Target, a DUF402 domain-containing protein from Chloroflexota, possibly one domain of a longer chain: MTDFTVYKCDHEGHVVWQYDGVVLERGAHFVCLQATFNGRESDAGFVTFRKGDVFTEWFYTDRWYNVFRIEDGQNRQLKGWYCNITRPAVIEPASVRADDLALDVFVQPDGTVILLDEDEFDALDLPAADYQQAQHAVEAIRQRVTRRTAPFQDIQRP

Starting binder, an 82-residue minibinder: MRRRRIREEAFERFVRRILAALRRGRFSPRIRIQLIFYLFRGPLSREQLESFLRYARRLLRRHPDHPGIREVIALIEAALSR

This is the structural model for those sequences.
């Protein structure tokens, strides 16, 4: 039961946040960990977080995003996938870090995709190559959602 | 760099980013969710939460009608009441 640390960095590579999770699985190009929401009920509009909600989190060394699959802690109902657009993660034995690009995607259980906060992303003045990779990452998420490929296998389409 | 020092420096950077976003008049859904995760999934001390609350209250005095700042304060107060 070794703690694993996530370091969230800004677009300049400075750590702005960290938290711990439990490693569930490692693959050649990812680490998957589990973390828990421990706060009071918090409504974000299109999703509500409750104490005990389970976050299953994939960090990839070969994708410009991560994915947090969120389940209600009491009834295990899928709430959706919260995806941060980042530079590819660097994975170490007890930690992972990635540079956040201030652009996020929420995928609802039915596969509806919500893009979050383009204004902050546009204001970062990123190198053109990084902008292009971030835009490709959003499209890659949309394609995986359409195809129901990992980690979006549980999409609940009629 | 030690984990404690990284955590302290990260706290200062995160607070600065939230306050800067609020000064620009934005409390977007993304920033709100990042704050919720930070307050309720991160290992913040009571002292750090109280410091953050003081900064947010100071900003509210300069911008008393800003609903985003009020929401930030409410979230920090909820985290302190745990």
């Amino acid at each position: 039961m070794t703690d694993f640390t996530v370091y969230k960095c800004d677009h300049e590579g400075h750590v702005v946040w960290q938290y711990d999770g439990v490693v569930l699985e490692r693959g050649a190009h990812f680490v998957c960990l589990q973390a828990t929401f421990n706060g009071r009920e918090s409504d974000a509009g299109f999703v509500t977080f409750r104490k005990g909600d389970v976050f299953t989190e994939w960090f990839y060394t070969d994708r410009w995003y991560n994915v947090f699959r969120i389940e209600d802690g009491q009834n295990r109902q899928l709430k959706g996938w919260y995806c941060n657009i980042t530079r590819p993660a660097v994975i170490e034995p007890a930690s992972v870090r990635a540079d956040d690009l201030a652009l996020d995607v929420f995928v609802q259980p039915d596969g509806t995709v919500i893009l979050l906060d383009e204004d902050e992303f546009d204001a970062l003045d990123l190198p053109a190559a990084d902008y292009q990779q971030a835009q490709h990452a959003v499209e890659a998420i949309r394609q995986r959602v359409t195809r129901r490929t990992a980690p979006f296998q549980d999409i609940q389409r009629p | 760099m030690r984990r404690r020092r990284i955590r302290e420096e990260a706290f200062e950077r995160f607070v600065r980013r939230i306050l800067a976003a609020l000064r620009r008049g934005r409390f977007s859904p993304r920033i709100r969710i990042q704050l919720i995760f930070y307050l309720f999934r991160g290992p913040l001390s009571r002292e750090q939460l109280e410091s953050f609350l003081r900064y947010a209250r100071r900003l509210l005095r300069r911008h008393p009608d800003h609903p985003g700042i009020r929401e930030v304060i409410a979230l920090i107060e909820a985290a302190l009441s745990r």

The site on the target combines three surfaces. Strand residues Trp17, Phe37, Phe55, Phe68 and Tyr82, with Phe46 and Phe49 from loops, form an aromatic patch. Beside it lies an acidic group: Asp100, Asp104, Asp117, Asp119 and Glu120. Val15 and Val16 provide a smaller nonpolar edge. In the starting model, binder helix 2 covers the aromatic patch with Ile33, Ile36, Phe37 and Arg41 and reaches the acids through Arg30, while helix 1 lies along the valines. Structures and outcomes alike are computed, not measured: each effect on binding is a call based on how a structure prediction model rates the interface.

The first candidate carries Arg3Ile and Phe40Met. Arg3, in helix 1, has no steady contact with the target. Phe40, in helix 2, packs against target Phe37 and Gly39 and shares a backbone-to-backbone hydrogen bond with Asn38. The pair is computed to be strongly unfavorable, and the parent sequence stands. Met40 still packs on Phe37 and Gly39, but the hydrogen bond with Asn38 is gone, which may account for part of the loss. Ile3 remains without a steady contact.

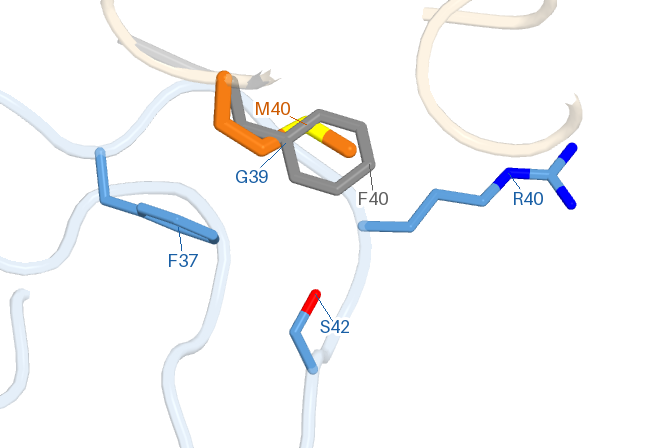
Binder swap Phe40Met near target Phe37, Gly39, Arg40 and Ser42, with the old side chain in gray, the new one in orange and the target residues in blue. In every panel, a dashed line is a polar contact in that particular model; the description keeps to bonds found in a majority of the models.

The next candidate pairs Arg30Ile with Arg41Val, both in helix 2. Arg30 forms salt bridges with target Asp100, Asp104 and Glu120 and packs on Ala102, Asp104 and Asp117, although it also sits near the like-charged Lys8. Arg41 packs on Trp17, Tyr19, Phe37 and Phe55 and pairs with Glu57. The result is computed to be strongly unfavorable, so the parent sequence is kept. The model cannot place this binder reliably, leaving no contacts to interpret. Removing two positive charges that face target acids is a likely contributor.

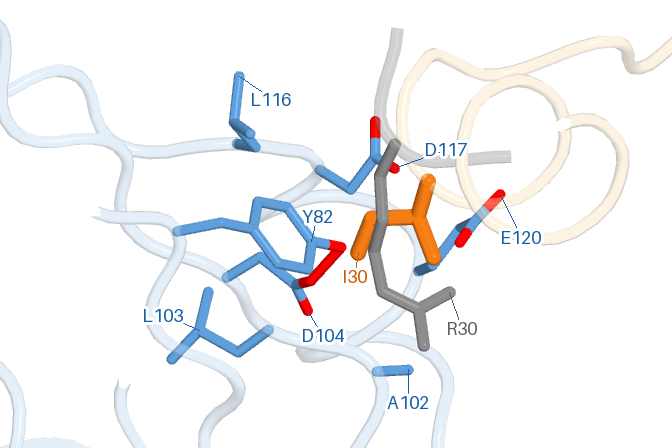
Binder swap Arg30Ile beside target Tyr82, Ala102, Leu103, Asp104, Leu116, Asp117 and Glu120.

Another candidate combines Arg17Asn with Arg30Trp. Arg17, in helix 1, only grazes target Asp10 and Val16; Arg30 has the acidic contacts just described. This combination, too, is computed to be strongly unfavorable and is not carried forward. Trp30 packs on Ala102, Asp104 and Asp117 and hydrogen-bonds to Asp104, but it cannot replace arginine's salt bridges. Asn17 keeps a light touch on Val16, and Arg26 gains a salt bridge with Glu120. The lost charge pairing is a plausible factor, though the two swaps are not separated.

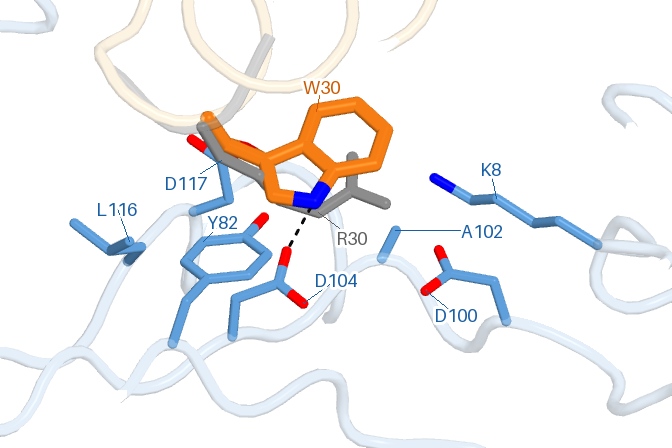
Binder swap Arg30Trp with target Lys8, Tyr82, Asp100, Ala102, Asp104, Leu116 and Asp117.

Gly42Ser and Arg82Gln come together in the following candidate. Gly42 lies in the loop after helix 2, lightly touching target Trp17, Gln18 and Tyr19. Arg82, at the end of the chain, hydrogen-bonds to the backbone of Asn38. The pair is computed to be favorable and becomes the new parent sequence. Ser42 now hydrogen-bonds to the backbone of Gln18, and Gln82 does the same to the backbone of Arg40. The polar side chain that glycine lacks probably helps, but the gain belongs to the pair.

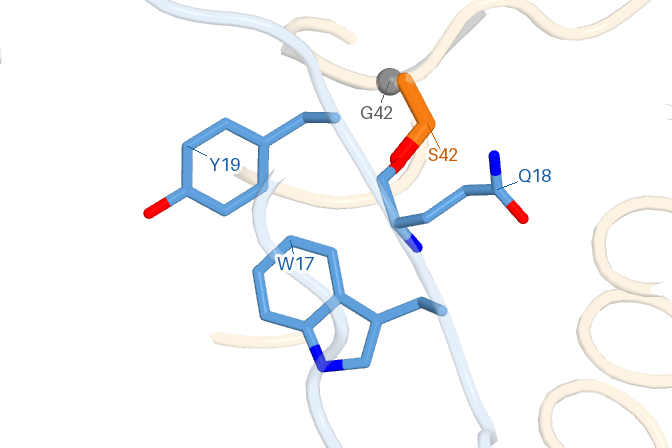
Binder swap Gly42Ser beside target Trp17, Gln18 and Tyr19.

On this parent, a candidate tests Arg13Met and Arg32Phe. Arg13, in helix 1, packs on target His14 and Val16 and hydrogen-bonds to the backbone of Val15; Arg32, in helix 2, packs on Ala44. Together they are computed to be unfavorable, and the parent sequence does not change. Met13 makes only light contacts with Asp10, His14, Val15 and Val16, whereas Phe32 packs more widely, on Ser42, Asp43 and Ala44. Arg17 also gains packing and a salt bridge with Asp10. Losing the polar bond at position 13 may outweigh these additions.

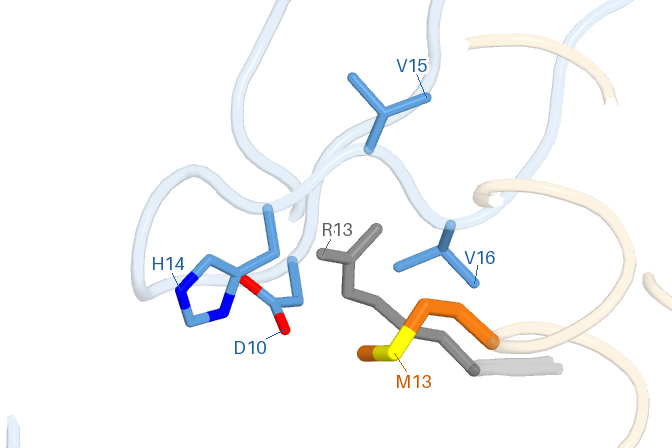
Binder swap Arg13Met near target Asp10, His14, Val15 and Val16.

Tyr38Val and Ser81Trp form the next candidate. Tyr38, in helix 2, packs on target Trp17, while Ser81, in helix 4, brushes Arg40. Their combined effect is computed to be close to neutral, so neither swap is adopted. Val38 still packs on Trp17, and Trp81 finds no steady partner. A small nonpolar residue apparently suffices to keep the contact at position 38.

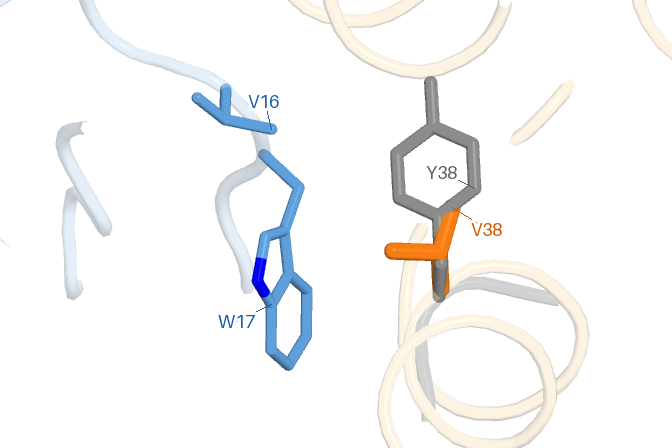
Binder swap Tyr38Val beside target Val16 and Trp17.

A further candidate has Ile33Thr and Ser81Ala. Ile33, in helix 2, packs on target Ala44, Phe46, Phe49 and Tyr82; Ser81 again lies lightly against Arg40. The calculation finds little net change, and the parent sequence is retained. Thr33 keeps the three aromatic neighbors but loses Ala44, and Ala81 has no steady contact. Ser28 now packs on Asp117, Pro29 packs on Phe46 and Gln34 hydrogen-bonds to Lys8, while Arg30 loses its packing on Asp117. These gains and losses may balance.

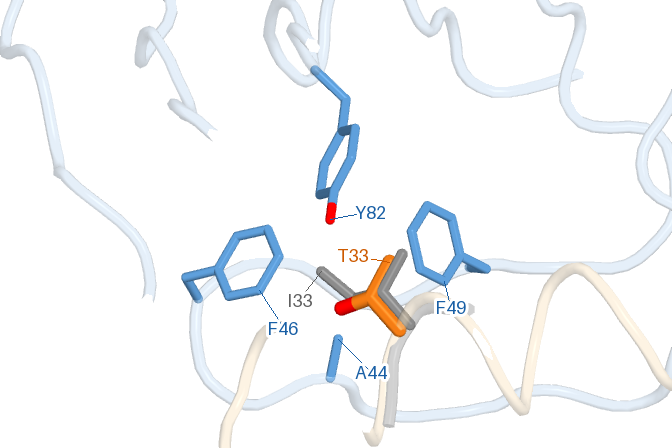
Binder swap Ile33Thr among target Ala44, Phe46, Phe49 and Tyr82.

Phe11Asp and Gln34Arg are tried next. Phe11, in helix 1, makes slight contact with target Val16; Gln34, in helix 2, makes slight contact with Asp100 in this parent's model. The candidate is computed to be unfavorable and is set aside. Arg34 gains salt bridges with Asp100 and Asp104, but Arg30 loses its own with Asp100. The new charge may therefore duplicate a role already filled. Asp11 still only grazes Val16.

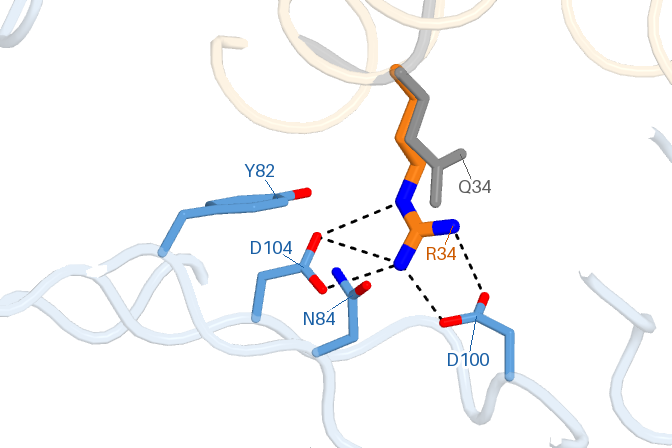
Binder swap Gln34Arg near target Tyr82, Asn84, Asp100 and Asp104.

Ile33Thr and Tyr38Val, each seen earlier beside a different partner, now meet in one candidate. The old residues pack on target Ala44, Phe46, Phe49 and Tyr82, and on Trp17, respectively. This combination is computed to be favorable and replaces the parent sequence. Thr33 again keeps Phe46, Phe49 and Tyr82, and Val38 keeps Trp17. Arg17 gains a salt bridge with Asp10, Ser28 packs on Asp117, and Gln34 hydrogen-bonds to Lys8. The added polar contacts may contribute, but the contacts do not show how the benefit divides between the swaps.

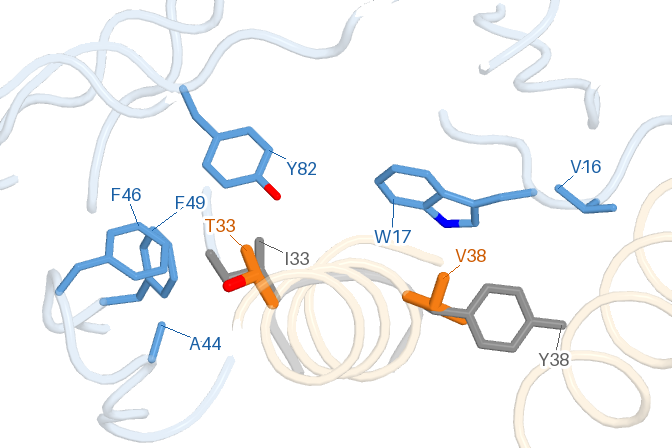
Binder swaps Ile33Thr and Tyr38Val with target Val16, Trp17, Ala44, Phe46, Phe49 and Tyr82.

With Thr33 and Val38 in place, the next candidate introduces Ile6Trp and Val38Met. Ile6, in helix 1, lightly meets target Tyr7 and Gln18, and Val38 packs on Trp17. The pair is computed to be unfavorable; the parent sequence remains. Trp6 packs on Gln18 and Met38 stays on Trp17, yet Arg7 loses Gln18, Arg41 loses Trp17, and Ser42 exchanges its hydrogen bond to Trp17 for packing. The larger side chains may disturb these neighbors.

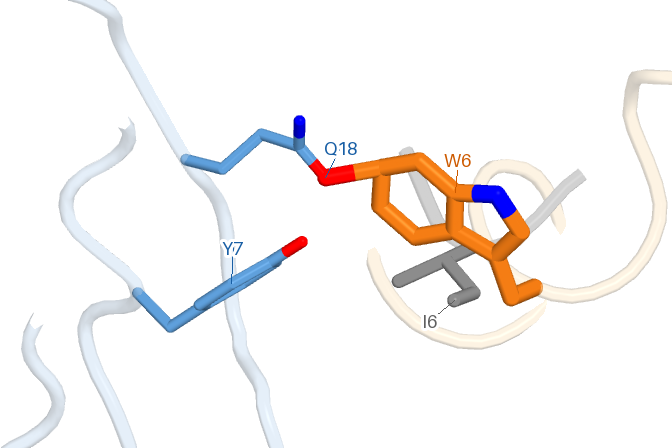
Binder swap Ile6Trp near target Tyr7 and Gln18.

Arg41His is then paired with Ser81Asp. Arg41 packs on target Trp17, Tyr19, Phe37 and Phe55 and bridges to Glu57, while Ser81 hydrogen-bonds to Arg40. The outcome is computed to be strongly unfavorable, and both residues revert. His41 retains only a hydrogen bond to the backbone of Thr36, and Asp81 has no steady contact. Gln34 also loses hydrogen bonds to Lys8 and Tyr82, although Arg26 gains a salt bridge with Asp119. The smaller histidine probably cannot replace arginine's combination of reach and charge.

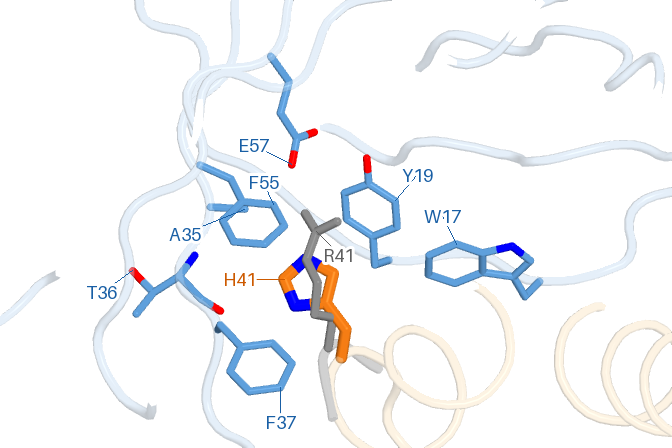
Binder swap Arg41His with target Trp17, Tyr19, Ala35, Thr36, Phe37, Phe55 and Glu57.

Another candidate restores tyrosine at position 38, as Val38Tyr, alongside Phe14Leu. Val38 packs on target Trp17; Phe14, in helix 1, only skims Val16. The pair is computed to be unfavorable, so Phe14 and Val38 stay in the parent sequence. Tyr38 still packs on Trp17, Leu14 lightly meets Val16 and Trp17, and Phe40 and Ser42 gain packing on Arg40 and Trp17. The listed contacts do not explain the decline.

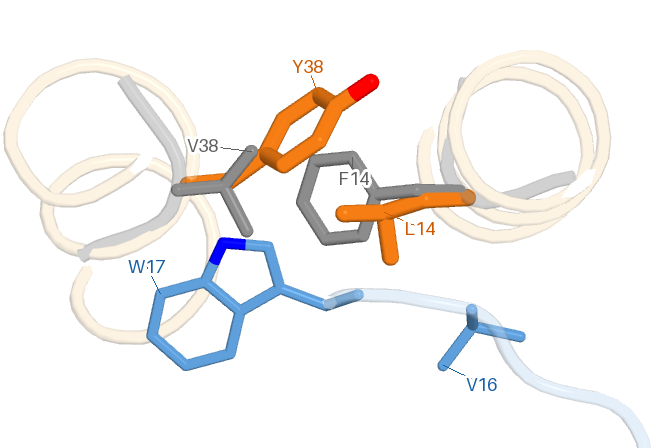
Binder swaps Val38Tyr and Phe14Leu near target Val16 and Trp17.

Arg30Asp and Ile36Tyr follow. Arg30 still bridges to target Asp100, Asp104 and Glu120, and Ile36, also in helix 2, packs on Phe37, Ser42, Ala44 and Phe49. The candidate is computed to be strongly unfavorable and leaves the parent sequence unchanged. Asp30 hydrogen-bonds to Tyr82 but sits near the like-charged Asp104 and Asp117, a probable source of repulsion. Tyr36 keeps the old packing, adds Asp43 and hydrogen-bonds to its backbone, so its contacts reveal no obvious fault.

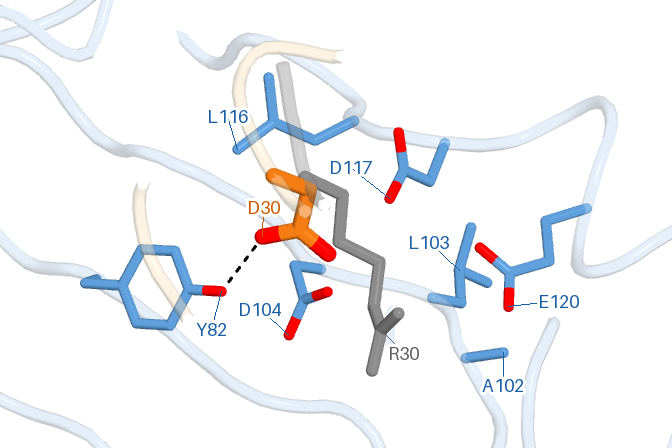
Binder swap Arg30Asp near target Tyr82, Ala102, Leu103, Asp104, Leu116, Asp117 and Glu120.

The same two positions change again as Arg30Tyr and Ile36Met, replacing the same salt bridges and nonpolar packing. This time the effect is computed to be near neutral, with no change of parent. Tyr30 hydrogen-bonds to Asp100 and packs on Ala102, Asp104, Asp117 and Glu120. Met36 packs on Ser42, Asp43, Ala44 and Phe49, losing Phe37. Tyrosine's mix of polar and aromatic character may partly compensate for the lost charge, but the contacts do not settle why it fares better than Trp30 did in its own pair.

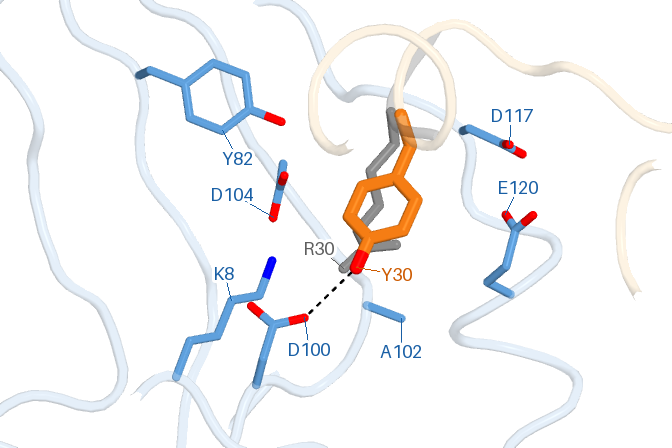
Binder swap Arg30Tyr with target Lys8, Tyr82, Asp100, Ala102, Asp104, Asp117 and Glu120.

Ile6Phe and Ile31Val make up the next candidate. Ile6 has light contacts with target Tyr7 and Gln18, and Ile31, in helix 2, with Glu120. Their effect is computed to be about neutral, and the parent sequence holds. Phe6 packs on Tyr7 and Val15, Val31 still grazes Glu120, and Arg17 gains a salt bridge with Glu12. The added aromatic surface brings contact without a clear predicted benefit.

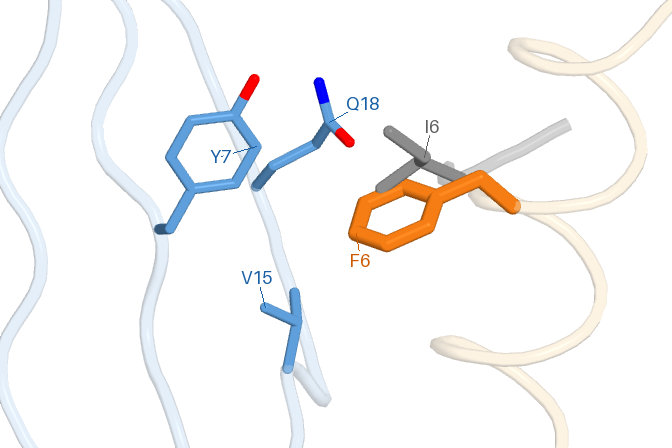
Binder swap Ile6Phe beside target Tyr7, Val15 and Gln18.

Ala10Gln is tested with Ile36Val. Ala10, in helix 1, packs on target Val15 and Val16; Ile36 packs on Phe37, Ser42, Ala44 and Phe49. The pair is computed to be strongly unfavorable and is rejected. Gln10 keeps both valines, but Val36 loses Ala44 and Phe49. Arg32, Thr33 and Arg41 also lose packing on Ala44, Phe46 and Trp17. The shorter side chain at 36 may leave the surface underfilled, though Gln10 could also contribute.

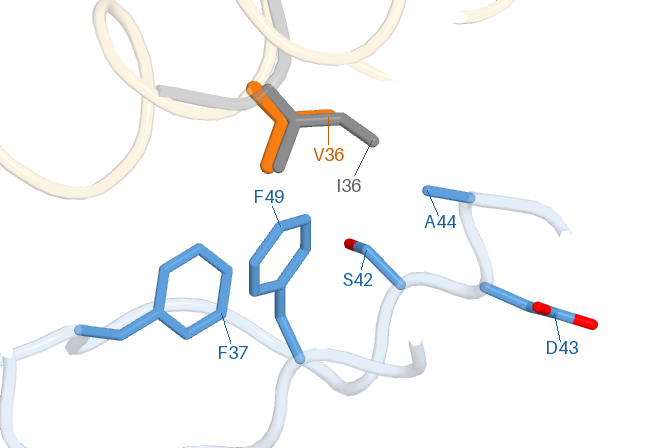
Binder swap Ile36Val near target Phe37, Ser42, Asp43, Ala44 and Phe49.

Arg17Phe and Ser28Lys come next. Arg17 packs on and bridges to target Asp10, and Ser28, in the loop before helix 2, packs on Asp117. The result is computed to be near neutral, so the parent sequence persists. Phe17 has no steady contact, while Lys28 keeps Asp117 and adds a salt bridge with Asp119. One charge pair may offset the other.

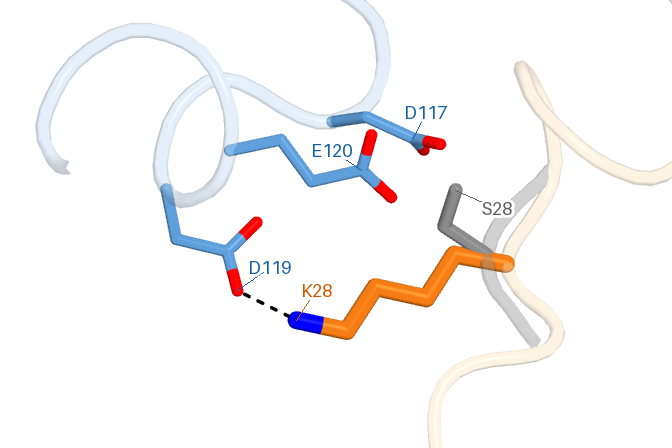
Binder swap Ser28Lys near target Asp117, Asp119 and Glu120.

A candidate with Arg26His and Gln34Lys returns to the acidic side. Arg26, in the same loop, lightly touches target Asp119, Glu120 and Ala123; Gln34 hydrogen-bonds to Lys8, Tyr82, Asn84 and Asp104. Again the change is computed to be about neutral, and neither swap is kept. Lys34 bridges to Asp100 and Asp104 and retains Asn84, but approaches the like-charged Lys8. His26 has no steady contact. Attraction and repulsion around Lys34 may largely cancel.

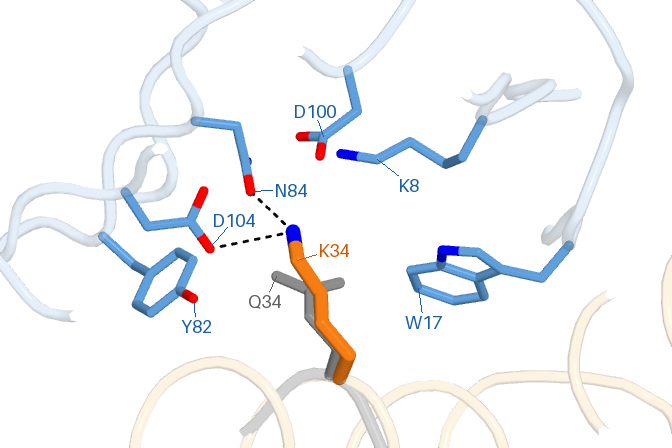
Binder swap Gln34Lys with target Lys8, Trp17, Tyr82, Asn84, Asp100 and Asp104.

Phe14Leu reappears, now with Phe37Lys. Phe14 barely reaches target Val16, whereas Phe37, in the middle of helix 2, packs on Trp17, Phe49, Phe55, Phe68 and Tyr82. The pair is computed to be strongly unfavorable, and the parent sequence survives. Lys37 keeps only Trp17 among those aromatics, and Leu14 lightly meets Val16 and Trp17. A charged side chain is probably a poor match for this aromatic pocket.

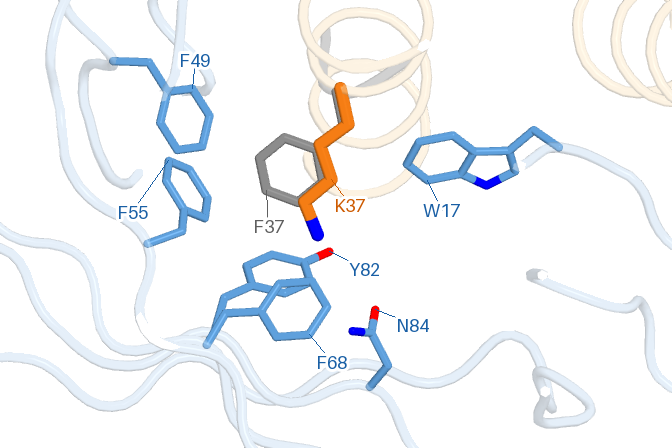
Binder swap Phe37Lys among target Trp17, Phe49, Phe55, Phe68, Tyr82 and Asn84.

The best design overall is therefore the start with Gly42Ser, Arg82Gln, Ile33Thr and Tyr38Val, and it is computed to be favorable against that start.

Best binder design: MRRRRIREEAFERFVRRILAALRRGRFSPRIRTQLIFVLFRSPLSREQLESFLRYARRLLRRHPDHPGIREVIALIEAALSQ

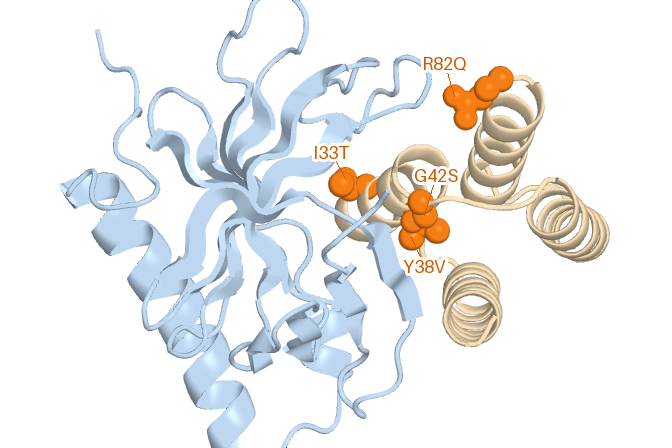
The whole complex, with the target in pale blue, the binder in pale orange and the side chains that differ from the start as orange spheres.

For this target, the predictions favor a helix that sets Phe37 into the aromatic patch, with Arg41 beside it to combine packing and a salt bridge with Glu57. Position 36 appears to want a nonpolar side chain long enough to reach Ala44 and Phe49: isoleucine serves, methionine is tolerated in its pair, and valine falls short in its own. Thr33 and Val38 are favored together, while Ser42 and Gln82 are favored as a pair that supplies polar contacts at the edge.

Facing the acids, Arg30 is the safest predicted choice. Tyrosine is tolerated alongside Met36, but isoleucine, tryptophan and aspartate all occur in strongly unfavorable pairs. Gln34 suits the mixed surroundings of Lys8 and the acids; extra positive charge there brings no predicted gain. Arg13, Phe14 and Phe40 are also worth keeping, though their evidence comes only from paired swaps. The main things to avoid are charge in the aromatic pocket, negative charge facing the acids, and loss of Arg41. Because every candidate changes two positions, these preferences remain predictions to test, not isolated effects.